Engineer: The target is a DUF5659 domain-containing protein from the Microgenomates group.

Target sequence: MKMQDEYFKTSDICLAAFLLTKGINFVGINKDSSKRATFLFTRNNECQSLVDDFSQMQASVEPLSFHNAMKRLKQLLYLNG

Starting nanobody, numbered sequentially along its chain: QVQLQESGGGLVQAGGSLRLSCAASGRTDSLFLAGWFRQAPGKEREFVAAVFLRIGNTYNADSVKGRFTISRDNAKNTVSLQMNSLKPEDTAVYYCAAIGFRPGSGGLLTYWGQGTQVTVSS

Co-folded model of the target and the binder:
Amino acid sequence: MKMQDEYFKTSDICLAAFLLTKGINFVGINKDSSKRATFLFTRNNECQSLVDDFSQMQASVEPLSFHNAMKRLKQLLYLNG
Amino acid sequence: QVQLQESGGGLVQAGGSLRLSCAASGRTDSLFLAGWFRQAPGKEREFVAAVFLRIGNTYNADSVKGRFTISRDNAKNTVSLQMNSLKPEDTAVYYCAAIGFRPGSGGLLTYWGQGTQVTVSS
Repeated sequence: MKMQDEYFKTSDICLAAFLLTKGINFVGINKDSSKRATFLFTRNNECQSLVDDFSQMQASVEPLSFHNAMKRLKQLLYLNG
Repeated sequence: QVQLQESGGGLVQAGGSLRLSCAASGRTDSLFLAGWFRQAPGKEREFVAAVFLRIGNTYNADSVKGRFTISRDNAKNTVSLQMNSLKPEDTAVYYCAAIGFRPGSGGLLTYWGQGTQVTVSS
């Protein structure tokens, strides 16, 4: 039996903030040796549907919730040493 | 919604060790980050250590690097802080904190424990 990837990954903070705003479970931030941050979310059908909506310019959000999500993701980036 | 319960504080001589534990209960499935802060009398609360609960990445304040280790046990919904080579300057109330999502809004919620006293005598 082969393991499926557990997490959806993106370096696009806009997409990450969108997923946060829609309530997809945030898992964390991972940095590689180049210090590029990757945002991690639980992988499921709801997440994939939202990613598809986003890529097709069909997504919508409440503006203040989205702004706050962006702000929080930026703050979380400062936790990495 | 989420309750945090600290344990393991106490009195210890300088150079000694203590292990703090923080047990989470309630709706814990949205929590993604947990950690420890501390506050000495007359000082501001300061960050000590944190861990991303699902991926295990950890972070420590410079003042405790090499001496304190944060760890998590997801099966028990606990986060622990191993404190070695304790100094009188580590004397403080230690607070567990956890961060999760506010259901339905995409916002973040921070939960705090009641605190546990750590006293390091010289």

Analyst: Every structure here is predicted, and every binding outcome is computed from those structures rather than measured.

Engineer: The first trial is N57L+Y59L+L108F. In the binder's CDR2, Asn57 grazes target Ile29 and Asn30, and Tyr59 rests on target Leu79 and Asn80. In CDR3, Leu108 lies against target Arg72. True or false: these mutations would boost affinity.

Analyst: False; predicted affinity goes down, so the starting design remains the current lead. No reliable binding pose emerges, and the loss cannot be assigned to any one mutation.

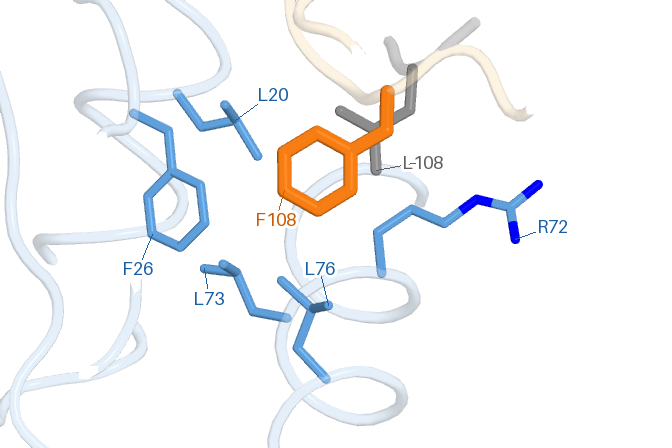
L108F is shown near target Leu20, Phe26, Arg72 and Leu76, with the old side chain gray, the new one orange and target residues blue. Each close-up shows one of several predicted models, with close polar atoms joined by dashes; a bond that most other predictions lack is treated as absent in the text.

Engineer: Binder Phe32, in CDR1, sits against target Phe26 and Leu76, while Phe52, in CDR2, covers target Gly28. Would F32V+F52I be a gain or a loss for binding?

Analyst: A predicted loss, with no dependable placement on the target. Both mutations trade a flat ring for a smaller branched side chain, which may cover these surfaces less well.

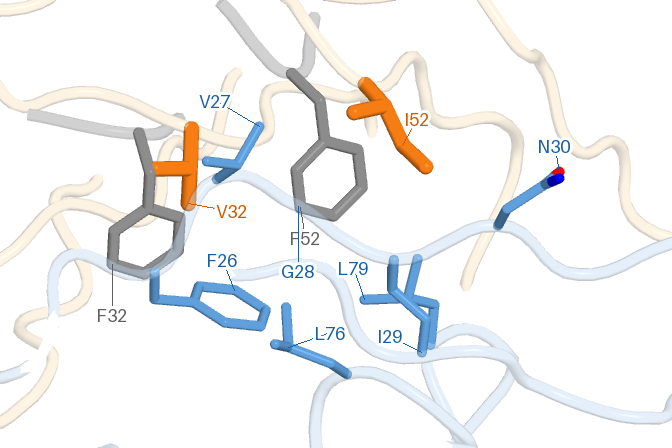
F32V and F52I appear beside target Phe26, Gly28 and Leu76.

Engineer: Binder Arg54, in CDR2, contacts target Val27, with Tyr59 on target Leu79 and Asn80 and Leu108 on target Arg72. Suppose R54K+Y59V+L108I were present. Would this become a poorer binder?

Analyst: No, it is predicted to be about as good as before, and the current lead stays. Lys54 and Ile108 keep the same partners, Val59 holds only target Asn80, and binder Phe52 picks up target Ile29. The two conservative swaps seem to do much the same job, and the ring at 59 looks dispensable.

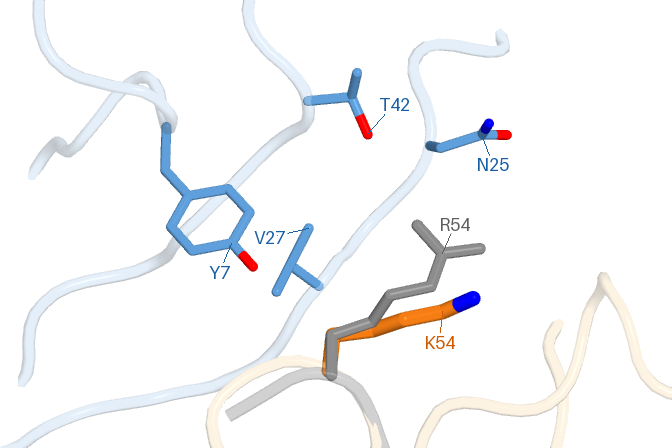
R54K is drawn with target Tyr7, Asn25, Val27 and Thr42.

Engineer: Binder Asn57 brushes target Ile29 and Asn30, and binder Leu108 meets target Arg72. Would N57M+L108Y be considered an affinity-maturing change?

Analyst: No, it erodes predicted affinity and leaves the binding pose uncertain. Losing a small polar amide at 57 could be responsible, as could adding a hydroxyl-bearing ring at 108.

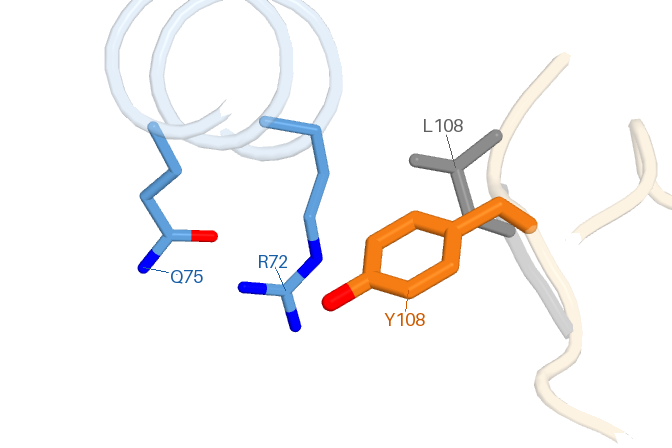
L108Y is overlaid on the earlier design's pose near target Arg72 and Gln75.

Engineer: Gly107, in the binder's CDR3, has no consistent contact with the target. True or false: G107D would boost affinity.

Analyst: True, predicted affinity goes up, and this becomes the current lead. Asp107 only grazes target Asn68, which hardly explains the gain. Its negative charge may suit the nearby target Arg72, or replacing glycine may steady the loop.

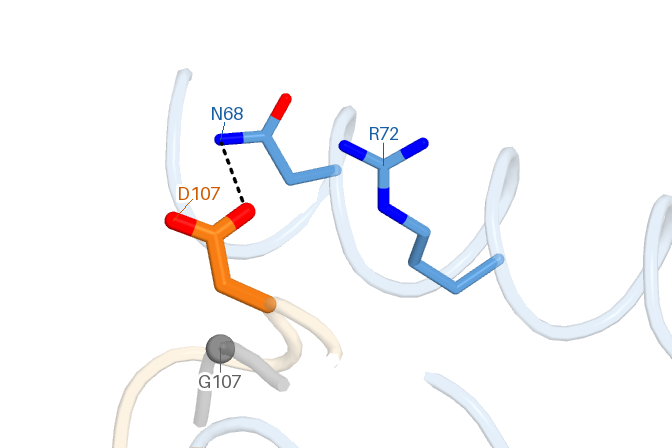
G107D is shown with target Asn68 and Arg72.

Engineer: Binder Tyr59 now rests on target Leu79 and Gly81. In CDR3, Ser105 skims target Leu20 and Thr21, and Gly106 skims target Leu20, Asn68, Ala69 and Arg72. Would Y59G+S105Q+G106D be a gain or a loss?

Analyst: A large predicted loss, with no trustworthy pose. Glycine at 59 removes a contacting side chain and may loosen the backbone, but the two CDR3 mutations could also contribute in this setting.

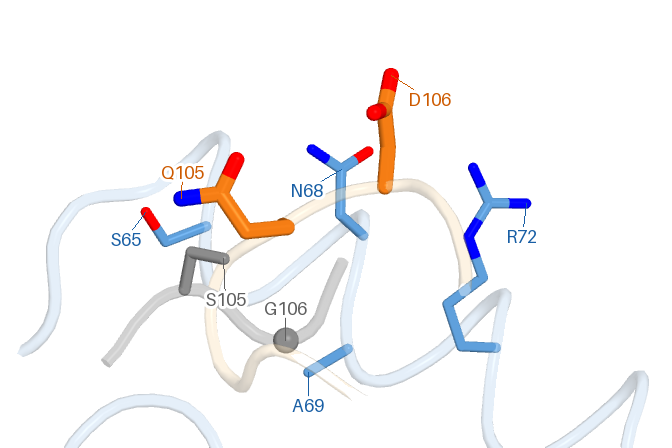
G106D and S105Q are overlaid on the earlier pose beside target Ser65, Asn68, Ala69 and Arg72.

Engineer: Binder Phe52 contacts target Gly28 and Leu79, and Asn57 hydrogen-bonds to target Asn30. Phe101, in CDR3, lies against target Leu20, Phe26, Arg72 and Leu76. Suppose F52L+N57K+F101L were present. Would this be a poorer binder?

Analyst: Yes, a far poorer one in the predictions, which cannot place it reliably. Two rings and a hydrogen-bonding amide disappear together, plausibly weakening both loops' hold, though their separate costs are unknown.

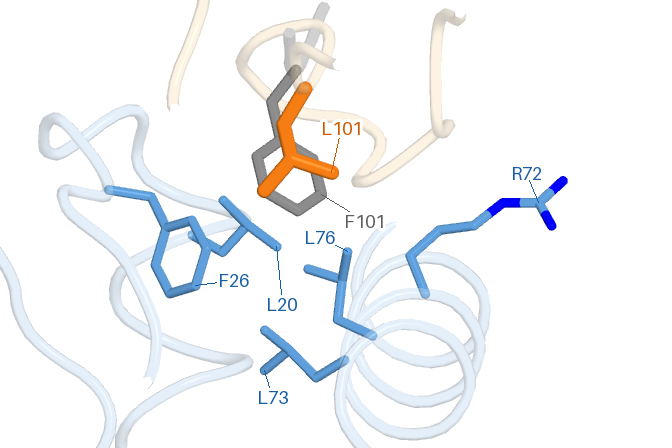
F101L appears among target Leu20, Phe26, Arg72 and Leu76.

Engineer: Binder Phe101 covers that same patch, while Gly104, also in CDR3, lightly touches target Leu20, Thr21 and Gly23. Would F101G+G104H count as affinity-maturing?

Analyst: No, computed affinity stays flat, and the current lead is kept. Gly101 has no lasting contact, and His104 only brushes target Thr21 and Gly23. However, binder Phe32 gains target Val27, while binder Leu33 and Phe47 gain target Leu79. That added packing may offset the missing ring.

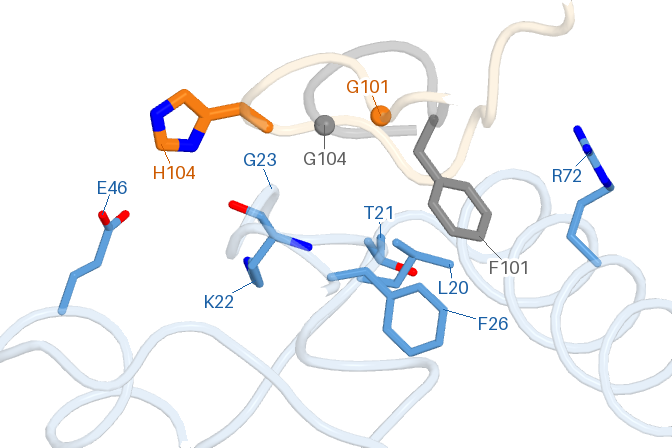
F101G and G104H are drawn with target Leu20, Thr21, Gly23 and Phe26.

Engineer: Binder Ile55, in CDR2, touches target Tyr7. Tyr59 sits on target Leu79 and Gly81, and Leu108 on target Arg72. True or false: I55L+Y59R+L108F would boost affinity.

Analyst: True, modelled affinity rises, and all three enter the current lead. Leu55 reaches target Tyr7, Val27, Gly28 and Leu40, and Phe108 spreads over target Leu20, Phe26, Arg72 and Leu76. Arg59 merely grazes target Ile29, Lys31 and Leu79.

Elsewhere in the binder, Asp107 forms a salt bridge with target Arg72, framework Phe47 meets target Leu79, and Asn57 shifts its hydrogen bond from target Asn30 to the Ile29 backbone. Binder Phe101 gives up target Arg72 and Leu76. Broader hydrophobic packing probably helps, though no mutation is isolated.

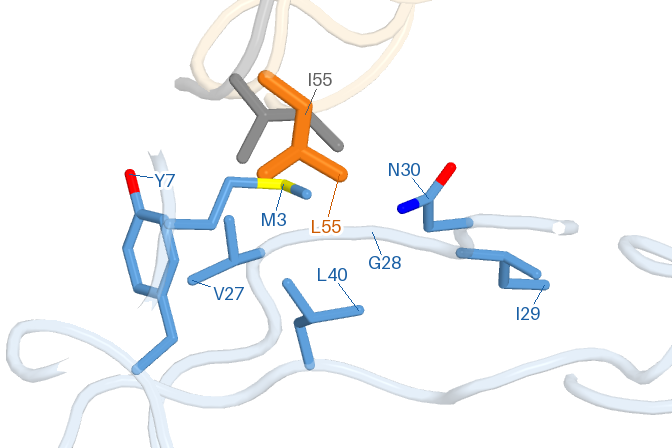
I55L is shown against target Tyr7, Val27, Gly28 and Leu40.

Engineer: Binder Phe32 still lies against target Phe26 and Leu76. Would F32Y be a gain or a loss for binding?

Analyst: A large predicted loss, leaving no credible pose. The only addition is a hydroxyl, which suggests that this hydrophobic spot lacks either room for it or a partner to repay the cost of stripping away its water.

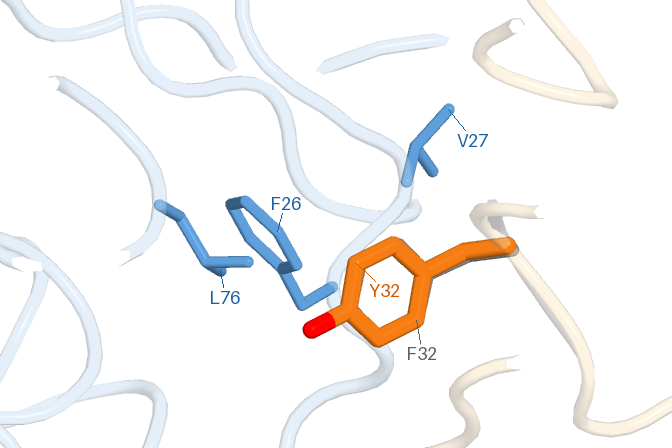
F32Y appears beside target Phe26, Val27 and Leu76.

Engineer: Suppose F32I+N57I were present, replacing the binder's ring on target Phe26 and Leu76 and its amide bonded to the target's Ile29 backbone. Would this be a poorer binder?

Analyst: Yes, it is predicted to be poorer. Ile32 keeps target Phe26 but loses Leu76, while Ile57 leans on target Asn30 with a side chain that cannot hydrogen-bond. Either the shorter reach or the missing bond could account for the decline.

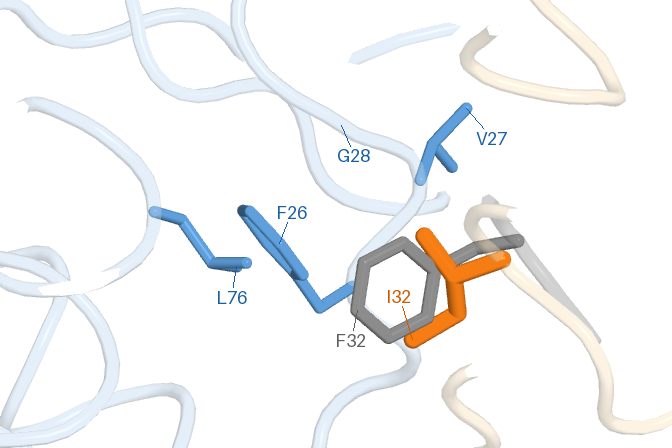
F32I is drawn with target Phe26, Val27, Gly28 and Leu76.

Engineer: Binder Phe101 now rests on target Asn25, and binder Phe108 on target Leu20, Phe26, Arg72 and Leu76. Would F101I+F108Y be an affinity-maturing change?

Analyst: No, it erodes computed affinity. Ile101 settles on target Leu20 and Phe26, while Tyr108 loses target Phe26 and keeps its other partners. A hydroxyl may be unwelcome on this largely nonpolar patch. That fits the earlier loss involving Tyr108, although neither trial tests it alone.

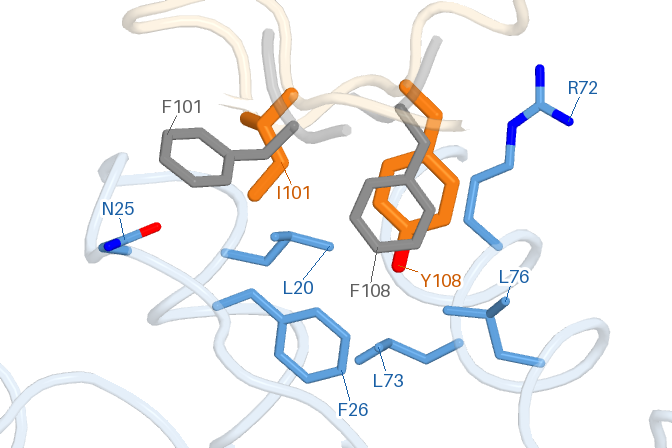
F101I and F108Y are shown near target Leu20, Phe26, Arg72 and Leu76.

Engineer: Binder Leu31, in CDR1, makes no stable target contact, and binder Phe52 covers target Gly28 and Ile29. True or false: L31V+F52Y would boost affinity.

Analyst: True, predicted affinity goes up, and both join the current lead. Val31 still has no steady partner, and Tyr52 covers the same target residues, so the contacts do not explain the gain. A flat ring may suit the surface left open by target Gly28, and tyrosine preserves that shape.

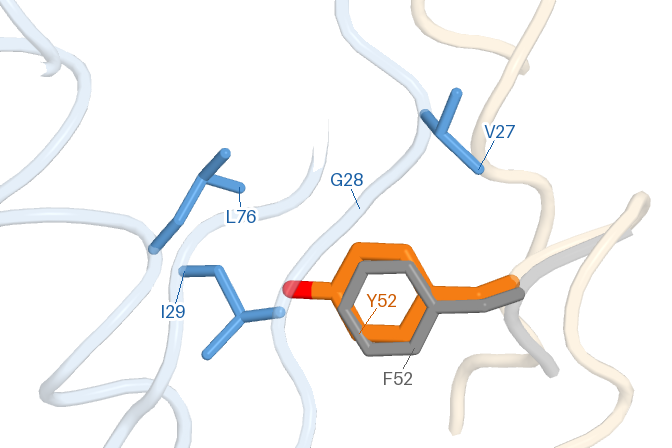
F52Y appears with target Val27, Gly28, Ile29 and Leu76.

Engineer: Binder Gly106 skims target Leu20, Thr21 and Ala69, while Phe108 spans target Leu20, Phe26, Arg72 and Leu76. Would G106A+F108I be a gain or a loss?

Analyst: Neither one, by prediction, so the current lead stands. Ala106 nestles against target Leu20 and Ala69, Ile108 keeps only target Arg72, and binder Asp107 loses its salt bridge. Binder Phe101 gains target Phe26, Arg72 and Leu76, suggesting that positions 101 and 108 can partly cover for each other.

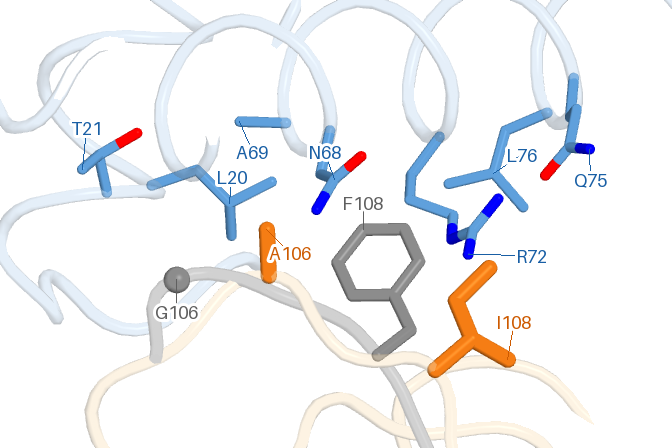
G106A and F108I are drawn beside target Leu20, Ala69, Arg72 and Leu76.

Engineer: In the binder's CDR3, Gly100 has no regular target partner, and Gly106 only brushes target Leu20, Thr21 and Ala69. Suppose G100E+G106D were present. Would this become a poorer binder?

Analyst: No, it is predicted to be a better one, and it becomes the current lead. Asp106 hydrogen-bonds to target Ser65 and lies along that helix at Ser65, Asn68 and Ala69. Binder Phe101 gains target Phe26 and Arg72, as Phe108 releases target Leu20 and Phe26.

The new helix contact plausibly helps, but Glu100, despite having no steady contact, may shape the loop. G106D also appears in an earlier large loss, so the accompanying residues seem to matter.

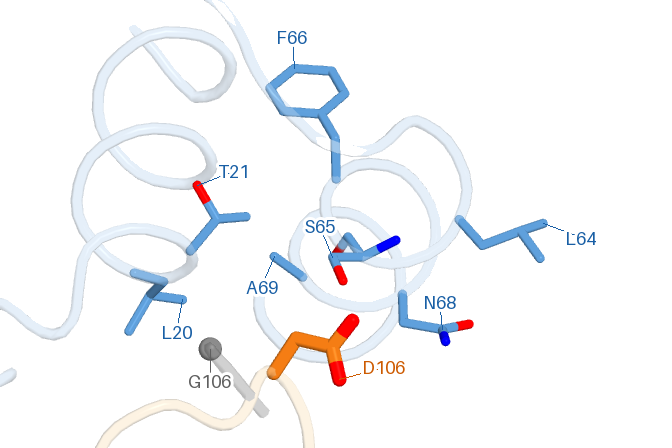
G106D is shown alongside target Ser65, Asn68 and Ala69.

Engineer: Binder Asp106 now bonds to target Ser65, and binder Asp107 pairs with target Arg72. Would D106L+D107E be considered affinity-maturing?

Analyst: No, it erodes predicted affinity. Leu106 moves to target Thr21, and Glu107 finds no stable partner. Binder Phe101 loses target Phe26 and Arg72. Binder Arg59 gains a hydrogen bond to the target's Leu77 backbone, while binder Pro103 and Phe108 gain target Gly23 and Leu20, respectively. These apparently fail to repay the lost helix contacts, and keeping a negative charge at 107 does not save the salt bridge here.

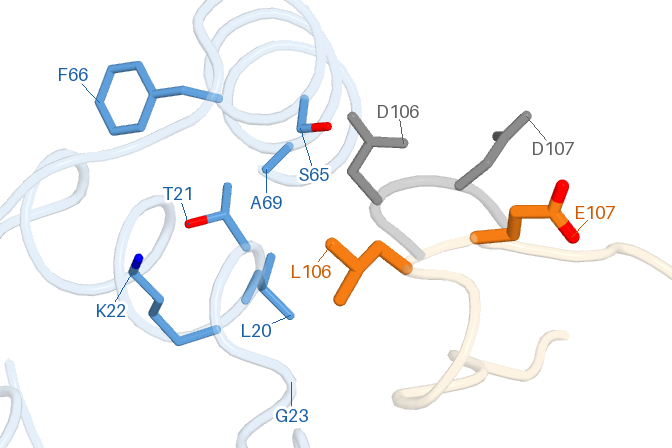
D106L and D107E appear near target Thr21, Ser65 and Ala69.

Engineer: Binder Tyr52 covers target Gly28 and Ile29, while Asp106 and Asp107 engage target Ser65 and Arg72. True or false: Y52R+D106E+D107E would boost affinity.

Analyst: False; predicted affinity falls steeply, and the pose is unresolved. Arginine replaces a flat ring with a flexible, charged chain, and each glutamate holds its charge farther from the backbone. Any of these could spoil the fit.

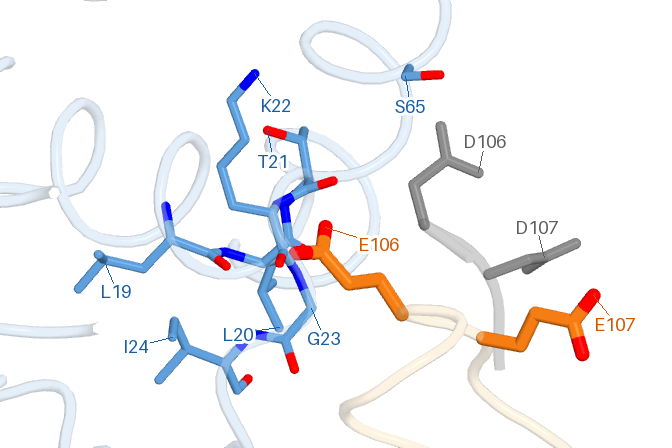
D106E and D107E are overlaid on the earlier pose near target Leu20, Thr21, Lys22 and Ser65.

Engineer: Binder Phe32 sits on target Phe26 and Leu76, and binder Asp107 forms the salt bridge with target Arg72. Would F32E+D107K be a gain or a loss?

Analyst: A large computed loss, without a convincing pose. The likely problems are a charge placed against a hydrophobic surface and a positive lysine facing the target's positive arginine.

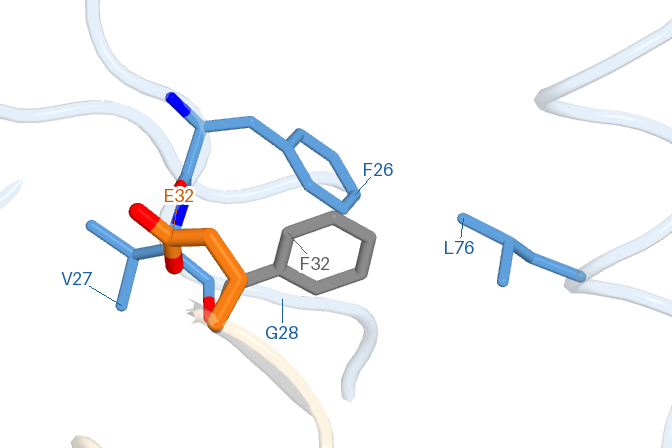
F32E is overlaid on the earlier pose beside target Phe26, Val27, Gly28 and Leu76.

Engineer: Binder Arg59 rests on target Leu79 and Asn80, and Asp106 bonds to target Ser65 while touching Asn68 and Ala69 on that helix. Suppose R59L+D106F were present. Would this be a poorer binder?

Analyst: No, predicted binding is about as good as before, and the current lead stays. Leu59 keeps the same partners. Phe106 leans on target Ser65 without the hydrogen bond, and binder Phe101 loses target Phe26 and Arg72. Added nonpolar surface may compensate, so that bond does not look essential.

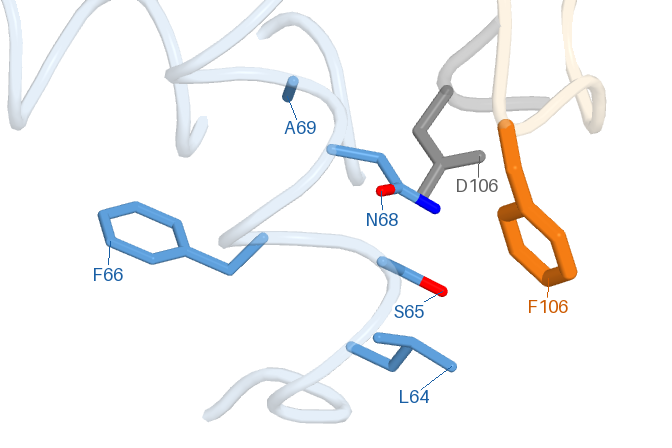
D106F is drawn with target Leu64, Ser65, Asn68 and Ala69.

Engineer: Which design comes out best overall?

Analyst: The one carrying L31V+F52Y+I55L+Y59R+G100E+G106D+G107D+L108F. It is predicted to bind far better than the start, with a confidently modelled interface.

Final sequence: QVQLQESGGGLVQAGGSLRLSCAASGRTDSVFLAGWFRQAPGKEREFVAAVYLRLGNTRNADSVKGRFTISRDNAKNTVSLQMNSLKPEDTAVYYCAAIEFRPGSDDFLTYWGQGTQVTVSS

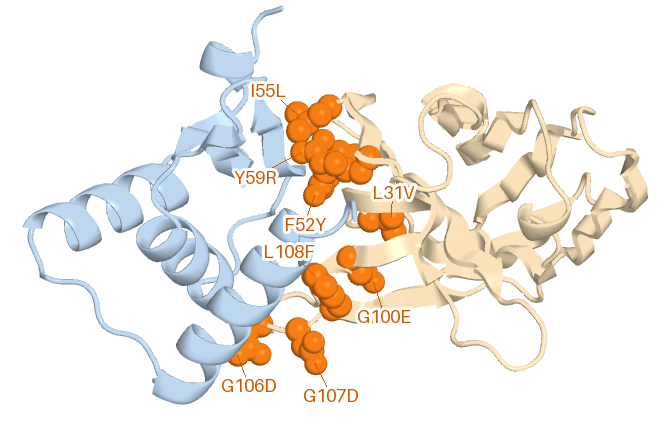
The final complex is shown with the target pale blue, the binder pale orange and the side chains that differ from the start as orange spheres.

Engineer: What does this target want from a binder?

Analyst: The predictions favor a hydrophobic center flanked by short polar side chains. Binder position 32 prefers phenylalanine against target Phe26 and Leu76. Binder Phe101 and Phe108 share the patch formed by target Leu20, Phe26, Arg72 and Leu76, and either can shrink in some combinations.

Along the target's strand, they favor a ring at binder 52 over target Gly28 and Ile29, and Asn57 bonded to the target's Ile29 backbone. Binder Leu55 extends the packing to target Tyr7 and Leu40. Position 59, which joins framework Phe47 on target Leu79 and Asn80, accepts varied side chains.

On the helix side, aspartate at binder 107 is a predicted gain by itself and ends up paired with target Arg72. Aspartate at 106 suits target Ser65, though that position is more permissive.

The clearest thing to avoid is replacing binder Phe32, even with tyrosine. The predictions also disfavor losing the ring at 52, replacing Asn57, lengthening Asp107 or reversing its charge, and putting tyrosine at 108, although those warnings all rest on combined mutations.